Nanobody design review: antirestriction protein ArdA

Target, ArdA from Eubacteriales (possibly one domain of it): MLKLKAGCTVPFPEKLSEGYTYDEPWFQANVDADKIERVIAHFISLHNEPLFFILELPTNFKYETETAPGEVECLHKDIYYIDGCTQETALAILEKAAELLINDGMAEFGFGCHASKDEIMAGKYNVVDIYTHDKDLYDGFFETHGIERTEPLVTAWQTFSEEHYGECSRIDTDGKSVYDIPEMLKDRGIYFAERRER

Starting nanobody, numbered sequentially rather than by an antibody scheme: DVQLQASGGGSVQAGGSLRLSCVASQNIENFKNVGWYRQVPGSQRERVALIFRISFFYAGSVEGRFTISRDNAKNSIYLQMNNLKPEDSAVYYCRAVDDYDYWGQGTQVTVSS

A model of the two together, with the target as the first chain:
Amino acid sequence: MLKLKAGCTVPFPEKLSEGYTYDEPWFQANVDADKIERVIAHFISLHNEPLFFILELPTNFKYETETAPGEVECLHKDIYYIDGCTQETALAILEKAAELLINDGMAEFGFGCHASKDEIMAGKYNVVDIYTHDKDLYDGFFETHGIERTEPLVTAWQTFSEEHYGECSRIDTDGKSVYDIPEMLKDRGIYFAERRER
Amino acid sequence: DVQLQASGGGSVQAGGSLRLSCVASQNIENFKNVGWYRQVPGSQRERVALIFRISFFYAGSVEGRFTISRDNAKNSIYLQMNNLKPEDSAVYYCRAVDDYDYWGQGTQVTVSS
């Protein structure tokens, strides 16, 4: 059974387990909440510098009501980046922010490689996506973490209906929320890139 | 709910060109990826071209002949198909992926020799 992120609940948790699938050019995985950080750290260590960090924060100030099965209506999404990271800097960013980001049910974040354009994103309901131009780089990648290839993969999104859907919530950790992360990382060069309206 | 409306298919002679269009009902920048797939009867759908952020992925059989693009202001995705071959004949589907898969209704492309 999948170990859910603290910030989410699902109607049919018994249908969910760790696993990954590949549909070129991307891997999709269900990842236990306590493995998400090390899976991302593994991605960082595989790629040449420079790397980038991406953070996607939905609007904080409004009640977020699910408008479709598993979908939360947000008025906008704020996109932040840190560019030009060494592997060491990327790992330090992850270490500093991962607990907040992984516990929170609504924020999404990840890392990418500027040169290869490969990217990892940790999304809602324990779904982790990797986009890659070189699938062979990931031979054994998920298996190292005990995550097996599963065809078909069932994510939480595929278990939702109008009558039974998941919920995502904000989770504060040690008095901070994901909305404090831009200030926490200001000395690392985080910048606001754009606001995307829904 | 997201709706995708594909258009631009038709019949052409080998060596000809077509441009497919797909209009989305919402902002296409918010999808994890957008792209074009095709299907010949009796086969699985296959990826033709995909956009992920600023990266472009093409099937080897179409590389150099097809170009995927998007126009965010029009919530539209395009596939420019040049130097068409009979083996390109298929129903072409646009796809957008966020946490769910969304598929257009398809548009038929027929290339005659």
């Amino acid at each position: 059974m999948l170990k859910l992120k603290a910030g989410c609940t699902v109607p049919f948790p018994e249908k969910l387990s760790e696993g990954y699938t590949y549909d070129e050019p991307w891997f999709q995985a269900n990842v236990d909440a306590d493995k998400i950080e090390r899976v991302i750290a593994h991605f960082i260590s595989l790629h040449n510098e420079p790397l980038f960090f991406i953070l996607e924060l939905p609007t904080n100030f409004k009640y977020e009501t699910e408008t479709a099965p598993g979908e939360v209506e947000c008025l906008h999404k704020d996109i932040y980046y840190i560019d030009g990271c060494t592997q060491e800097t990327a790992l330090a960013i992850l270490e500093k922010a991962a607990e907040l980001l992984i516990n929170d049910g609504m924020a999404e974040f990840g890392f990418g490689c500027h040169a290869s354009k490969d990217e990892i994103m940790a999304g809602k309901y324990n779904v982790v996506d990797i986009y890659t131009h070189d699938k062979d780089l990931y031979d054994g990648f998920f298996e190292t973490h005990g995550i097996e290839r599963t065809e078909p993969l069932v994510t939480a999104w595929q278990t939702f209906s109008e009558e039974h859907y998941g919920e995502c919530s904000r989770i504060d950790t040690d008095g901070k929320s994901v909305y404090d992360i831009p200030e926490m990382l200001k000395d690392r060069g985080i910048y606001f890139a754009e606001r995307r309206e829904r | 709910d997201v709706q995708l409306q594909a258009s631009g298919g038709g019949s052409v002679q080998a060596g000809g060109s077509l441009r497919l269009s797909c209009v989305a009902s919402q902002n296409i920048e918010n999808f994890k990826n957008v792209g074009w797939y095709r299907q010949v009867p009796g086969s699985q759908r296959e990826r033709v071209a995909l956009i992920f952020r600023i990266s472009f992925f093409y099937a080897g059989s179409v590389e150099g002949r097809f170009t995927i693009s998007r126009d965010n202001a029009k919530n539209s995705i395009y596939l420019q198909m040049n130097n068409l071959k009979p083996e390109d004949s298929a129903v072409y589907y646009c796809r957008a992926v966020d946490d769910y898969d969304y598929w257009g209704q398809g548009t038929q492309v027929t290339v005659s020799s």

Nothing here has been assayed; all structures and effects on binding are model predictions.

The first design is F52W/I54F, predicted to be favorable against ArdA. In CDR2, W52 keeps the old phenylalanine's packing on target Y131, trades target E119 for P25 and H133, and hydrogen-bonds to the target K117 backbone. F54 only grazes target Y81. The larger indole plausibly helps, though neither edit is tested alone. Both enter the baseline.

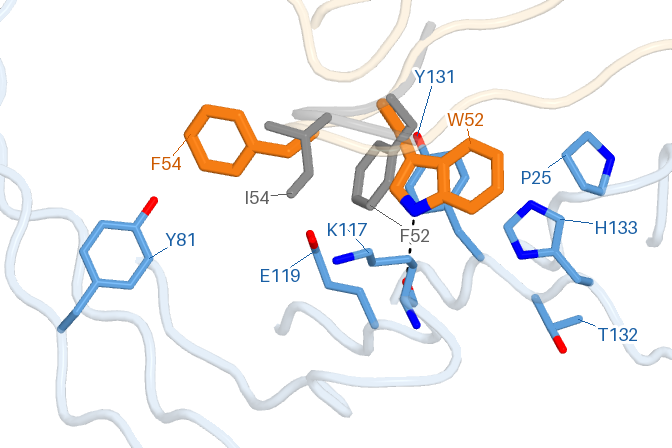
F52W/I54F near target P25, Y81, K117, Y131 and H133, with old side chains gray, new ones orange and target residues blue. Throughout, dashed lines are the polar contacts of just the one model drawn; the description keeps to bonds found in a majority of the models.

Our model suggests that N30D/R95E/D99V greatly hinders recognition of ArdA. The pose shifts, and CDR1 position 30 exchanges its hydrogen bond to the target E197 backbone for contacts with R196. In CDR3, V99 leaves target W157, while E95 finds no stable partner. Lost anchoring at both loops may explain the result. The baseline stands.

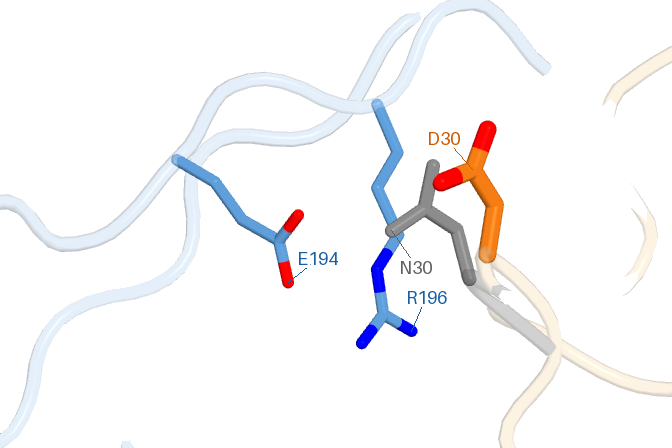
N30D near target E194 and R196, with the old binder overlaid on the new pose.

Modeled next is F57W/D99N, which appears to enhance binding. W57 in CDR2 still lies against target E24 and P25 and adds a hydrogen bond to E24, which phenylalanine cannot make. N99 stays on target W157 without the negative charge that sat near target E108. Either change could help, and both are carried forward.

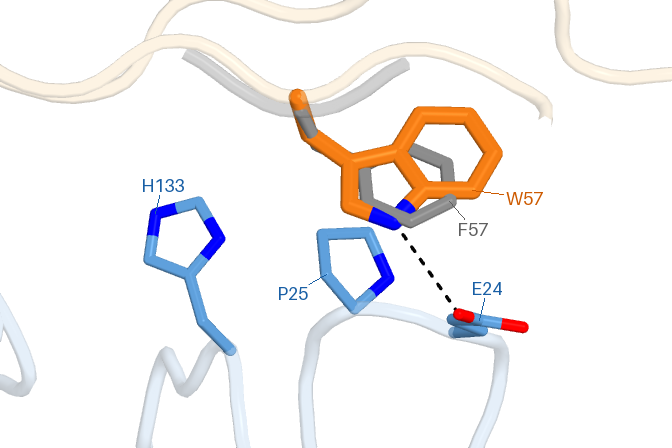
F57W beside target E24, P25 and H133.

N27L/K32R/N99R is predicted to be strongly unfavorable. In CDR1, L27 touches target E197 but cannot keep the asparagine's hydrogen bond to its backbone. R32 rests on target M121, abandoning the lysine's salt bridge to D129, so retaining a charge does not ensure retaining its partner. R99 brings positive charge near target R198. All are plausible costs, and none is kept.

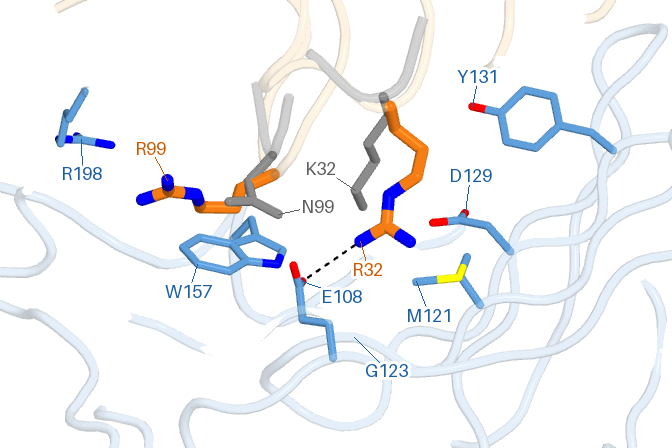
K32R/N99R among target M121, D129, W157 and R198.

The model suggests that E29Q/W52F leaves recognition about the same. Q29 in CDR1 removes a negative charge near target E194 but loses a backbone hydrogen bond to R196. Binder F52 still packs on target P25, Y131 and H133, without the bond to K117. Gains and losses may cancel, or both edits may matter little. The baseline is unchanged.

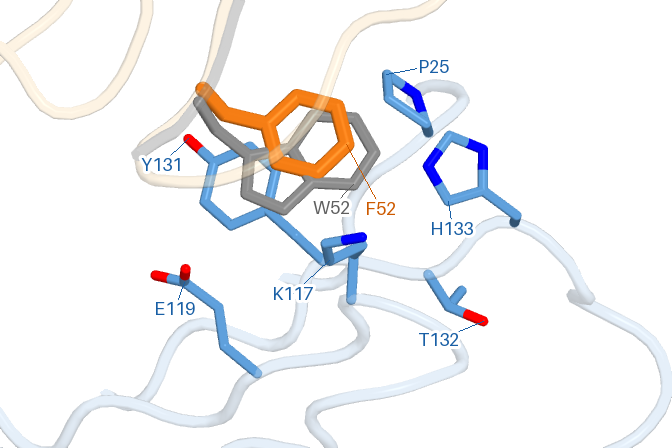
W52F near target P25, K117, Y131 and H133.

In the model, S55K/W57Y/R95K appears to impair binding severely. K55 in CDR2 swaps the serine's hydrogen bond to target H133 for bonds to K117 and E119. Y57 loses the hydrogen bond to target E24, and K95 has no lasting contact. Binder N33 also leaves target Y131, suggesting that the new salt bridge to E119 cannot offset the wider disruption. The edits are dropped.

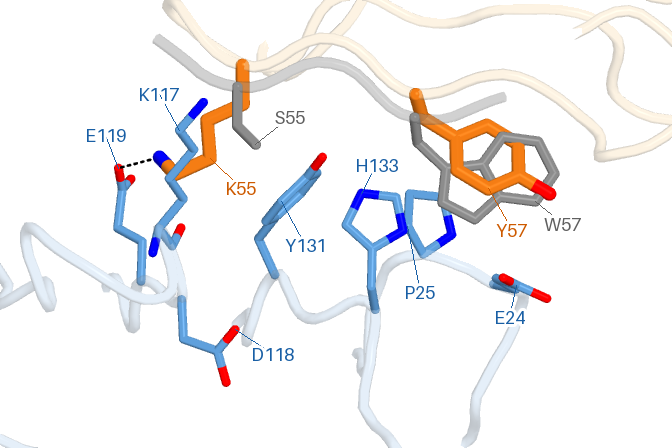
S55K/W57Y near target E24, K117, E119 and H133.

For E29P/K32E/R53S, the prediction is strongly unfavorable. P29 loses its hold on target R196, and the reversed charge at position 32 pairs with R196 instead of D129. In CDR2, S53 hydrogen-bonds to target E119 but gives up the arginine's salt bridges to E56 and E119. The pose moves, perhaps because these acidic residues lose their positive partners. The baseline stays.

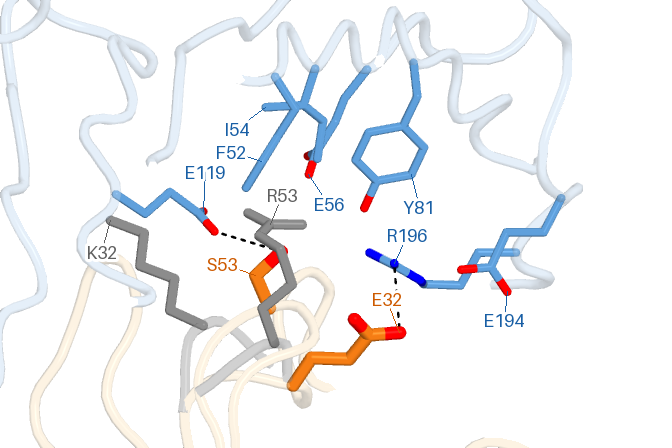
K32E/R53S near target E56, E119 and R196.

Our model suggests that L50Y/F54Y/R95L hinders recognition. In CDR2, Y50 keeps the leucine's contact with target P25 but loses W26. Y54 brushes target E194 instead of Y81, and L95 makes no steady contact where arginine barely reached W26. This design cannot separate their effects, and it is set aside.

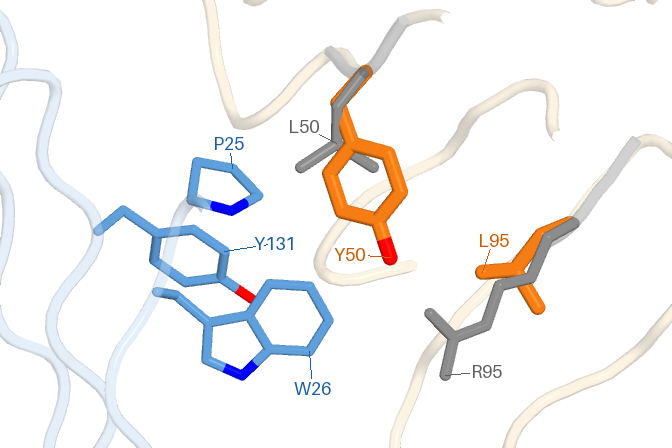
L50Y/R95L near target P25, W26 and Y131.

Modeled alone, L50Y appears to impair binding too. The tyrosine again packs on target P25 without W26, and binder E29 loses its backbone hydrogen bond to target R196. This edit is thus enough to incur a penalty, probably because a bulky, rigid ring fits here less well than leucine. L50 remains.

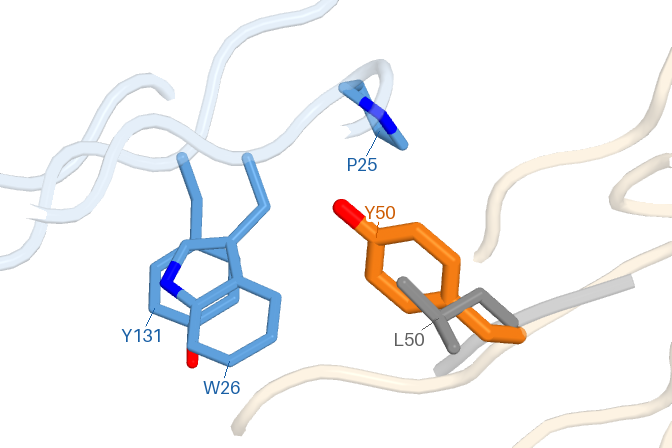
L50Y beside target P25, W26 and Y131.

F56T is computed to be favorable. The CDR2 phenylalanine barely met target H133, whereas T56 hydrogen-bonds to it through the binder backbone. Binder F54 also gains packing on target F52. Since the new bond does not use the side chain, the benefit may come from how the loop settles. T56 joins the baseline.

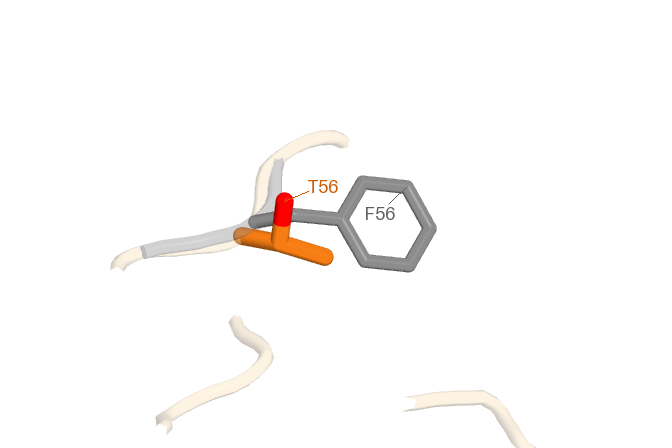
F56T, with no target residue near enough to be drawn.

The model suggests that V97F/N99V greatly hinders recognition. In CDR3, F97 extends from target W26 to P25, while V99 stays on W157 and adds a backbone hydrogen bond to Q158. However, the pose shifts, and binder N27 and E29 lose hydrogen bonds to target E197 and R196. Extra CDR3 bulk may displace CDR1. Neither edit is retained.

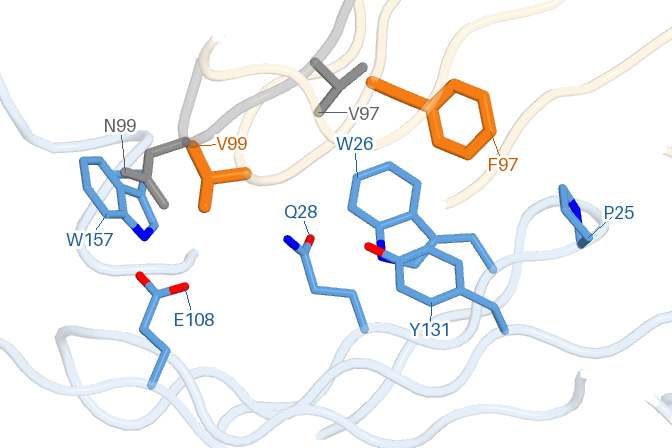
V97F/N99V near target P25, W26 and W157.

The next design, E29Q/S55G/D101G, appears to enhance binding in the model. Q29 replaces the like-charge pairing with target E194 by a hydrogen bond, this time keeping the backbone bond to R196. G55 gives up the serine's bond to target H133, and CDR3 position 101 has no stable contact before or after. Q29 offers the clearest explanation, but it brought no net gain alongside W52F, so the glycines may contribute. All three enter the baseline.

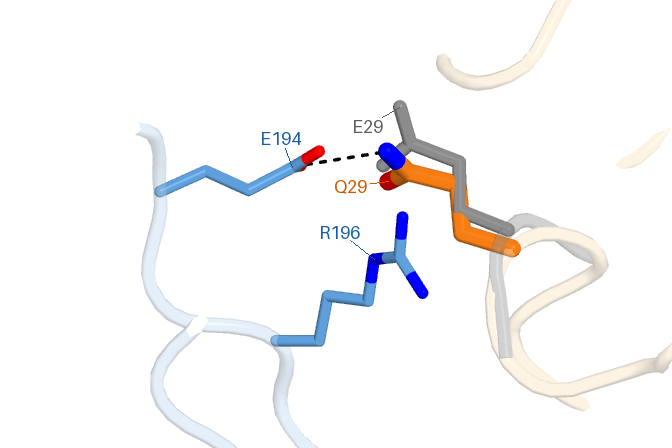
E29Q beside target E194 and R196.

F54R/N99G has essentially no predicted effect. R54 preserves packing on target F52 and Y81 and adds a salt bridge to D83. G99 loses the asparagine's hydrogen bond and most of its contact with target W157. A gain in one loop may balance a loss in the other. The baseline holds.

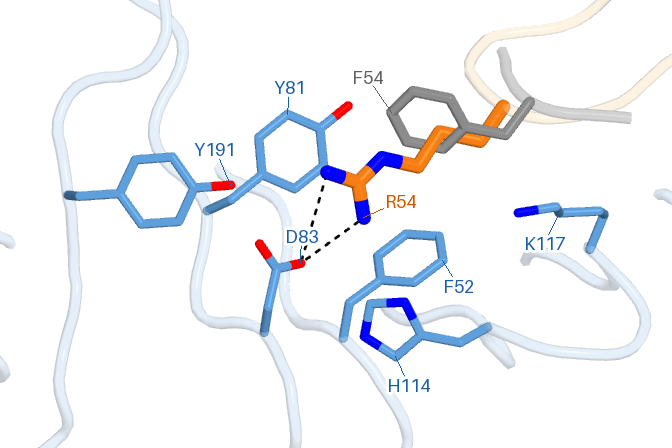
F54R near target F52, Y81 and D83.

Our model suggests that N33V/R53N/F54L hinders recognition. V33 in CDR1 packs on target P25, W26 and Y131 but cannot hydrogen-bond to Y131. N53 retains polar contact with target Y81 and E119 without the salt bridges, and L54 moves from Y81 to K117. Added hydrophobic contact seems a poor substitute for the lost polar interactions. The edits are not kept.

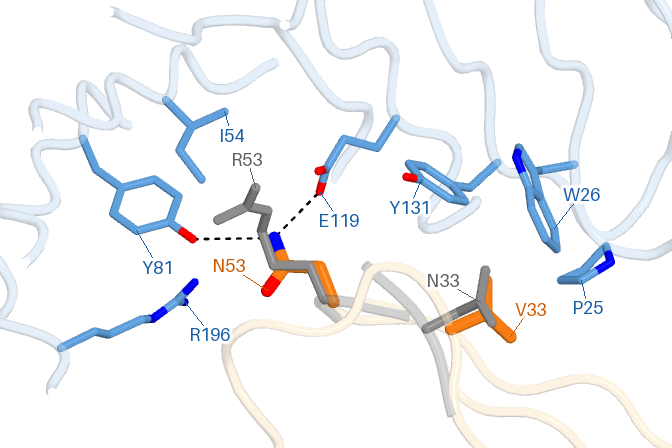
N33V/R53N near target W26, Y81, E119 and Y131.

As modeled, L50R/V97P appears to impair binding severely. R50 forms a salt bridge with target D23 and hydrogen bonds to the D23 and E24 backbone, but leaves Y131. P97 still touches target W26. Meanwhile, binder Q29 and N30 lose hydrogen bonds to target R196 and E197. A long arginine or a backbone-constraining proline could be responsible. The baseline is retained.

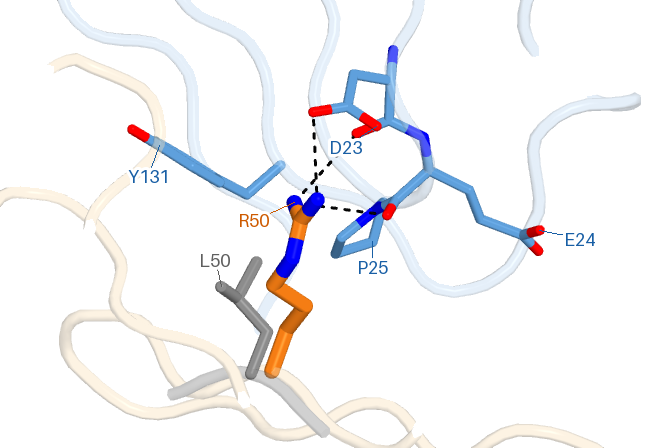
L50R near target D23, E24, P25 and Y131.

R53L/Y100P is strongly unfavorable by prediction. L53 packs on target F52, I54 and E119, but cannot form salt bridges to E56 and E119. In CDR3, P100 touches target W157 without the former hydrogen bond to its backbone, and CDR1 loses hydrogen bonds too. The result may reflect unpaired acids, a distorted CDR3 or both. Neither edit is adopted.

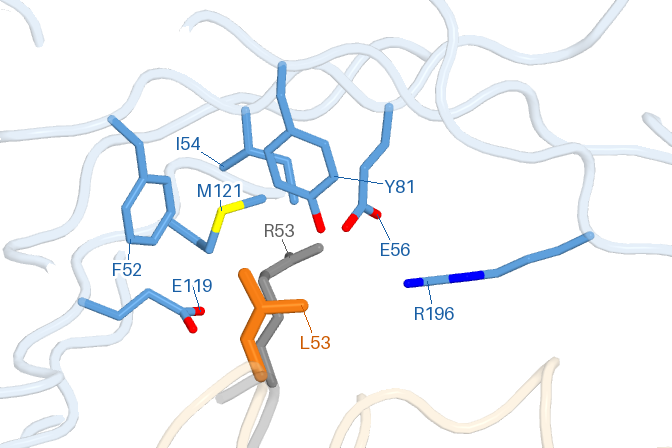
R53L near target F52, I54, E56 and E119.

The best design carries E29Q/F52W/I54F/S55G/F56T/F57W/D99N/D101G. It is predicted to bind far better than the start, with a confidently modeled interface.

Its sequence: DVQLQASGGGSVQAGGSLRLSCVASQNIQNFKNVGWYRQVPGSQRERVALIWRFGTWYAGSVEGRFTISRDNAKNSIYLQMNNLKPEDSAVYYCRAVDNYGYWGQGTQVTVSS

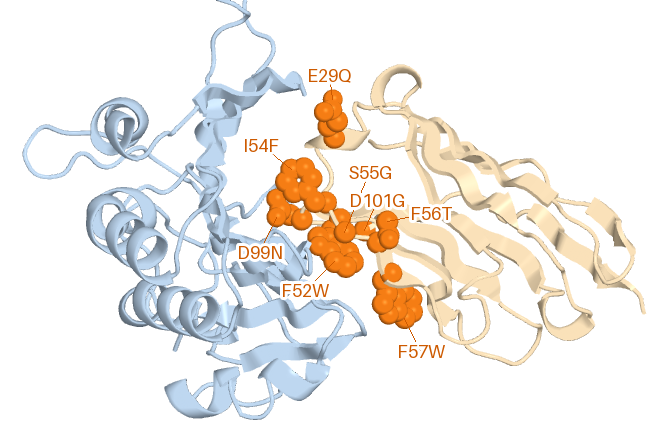
The final complex, with the target pale blue, the binder pale orange and side chains that differ from the start as orange spheres.

The predictions favor a polar CDR1, with binder N27 and N30 bonding to the target E197 backbone, neutral Q29 facing E194 and R196, K32 pairing with D129, and N33 bonding to Y131. They also favor arginine at binder position 53 against target E56 and E119, although every replacement came with other edits. Framework R47, never edited, holds target D23 and E24.

Around target P25, the model prefers leucine at binder position 50 and aromatics at 52 and 57, with tryptophan adding hydrogen bonds at both. Threonine beats phenylalanine at 56, while 54 appears to tolerate phenylalanine or arginine. In CDR3, compact V97 meets target W26, and N99 and Y100 hold W157.

The predictions argue against tyrosine at position 50 and, less directly, against arginine there, prolines in the contact loops, bulk at 97 and charge at 99. Every design replacing binder R95 also fares worse, though its sparse contacts do not explain why. Above all, avoid gaining a local contact at the expense of CDR1's hydrogen bonds to target R196 and E197, whose loss recurs among the poorest predicted designs.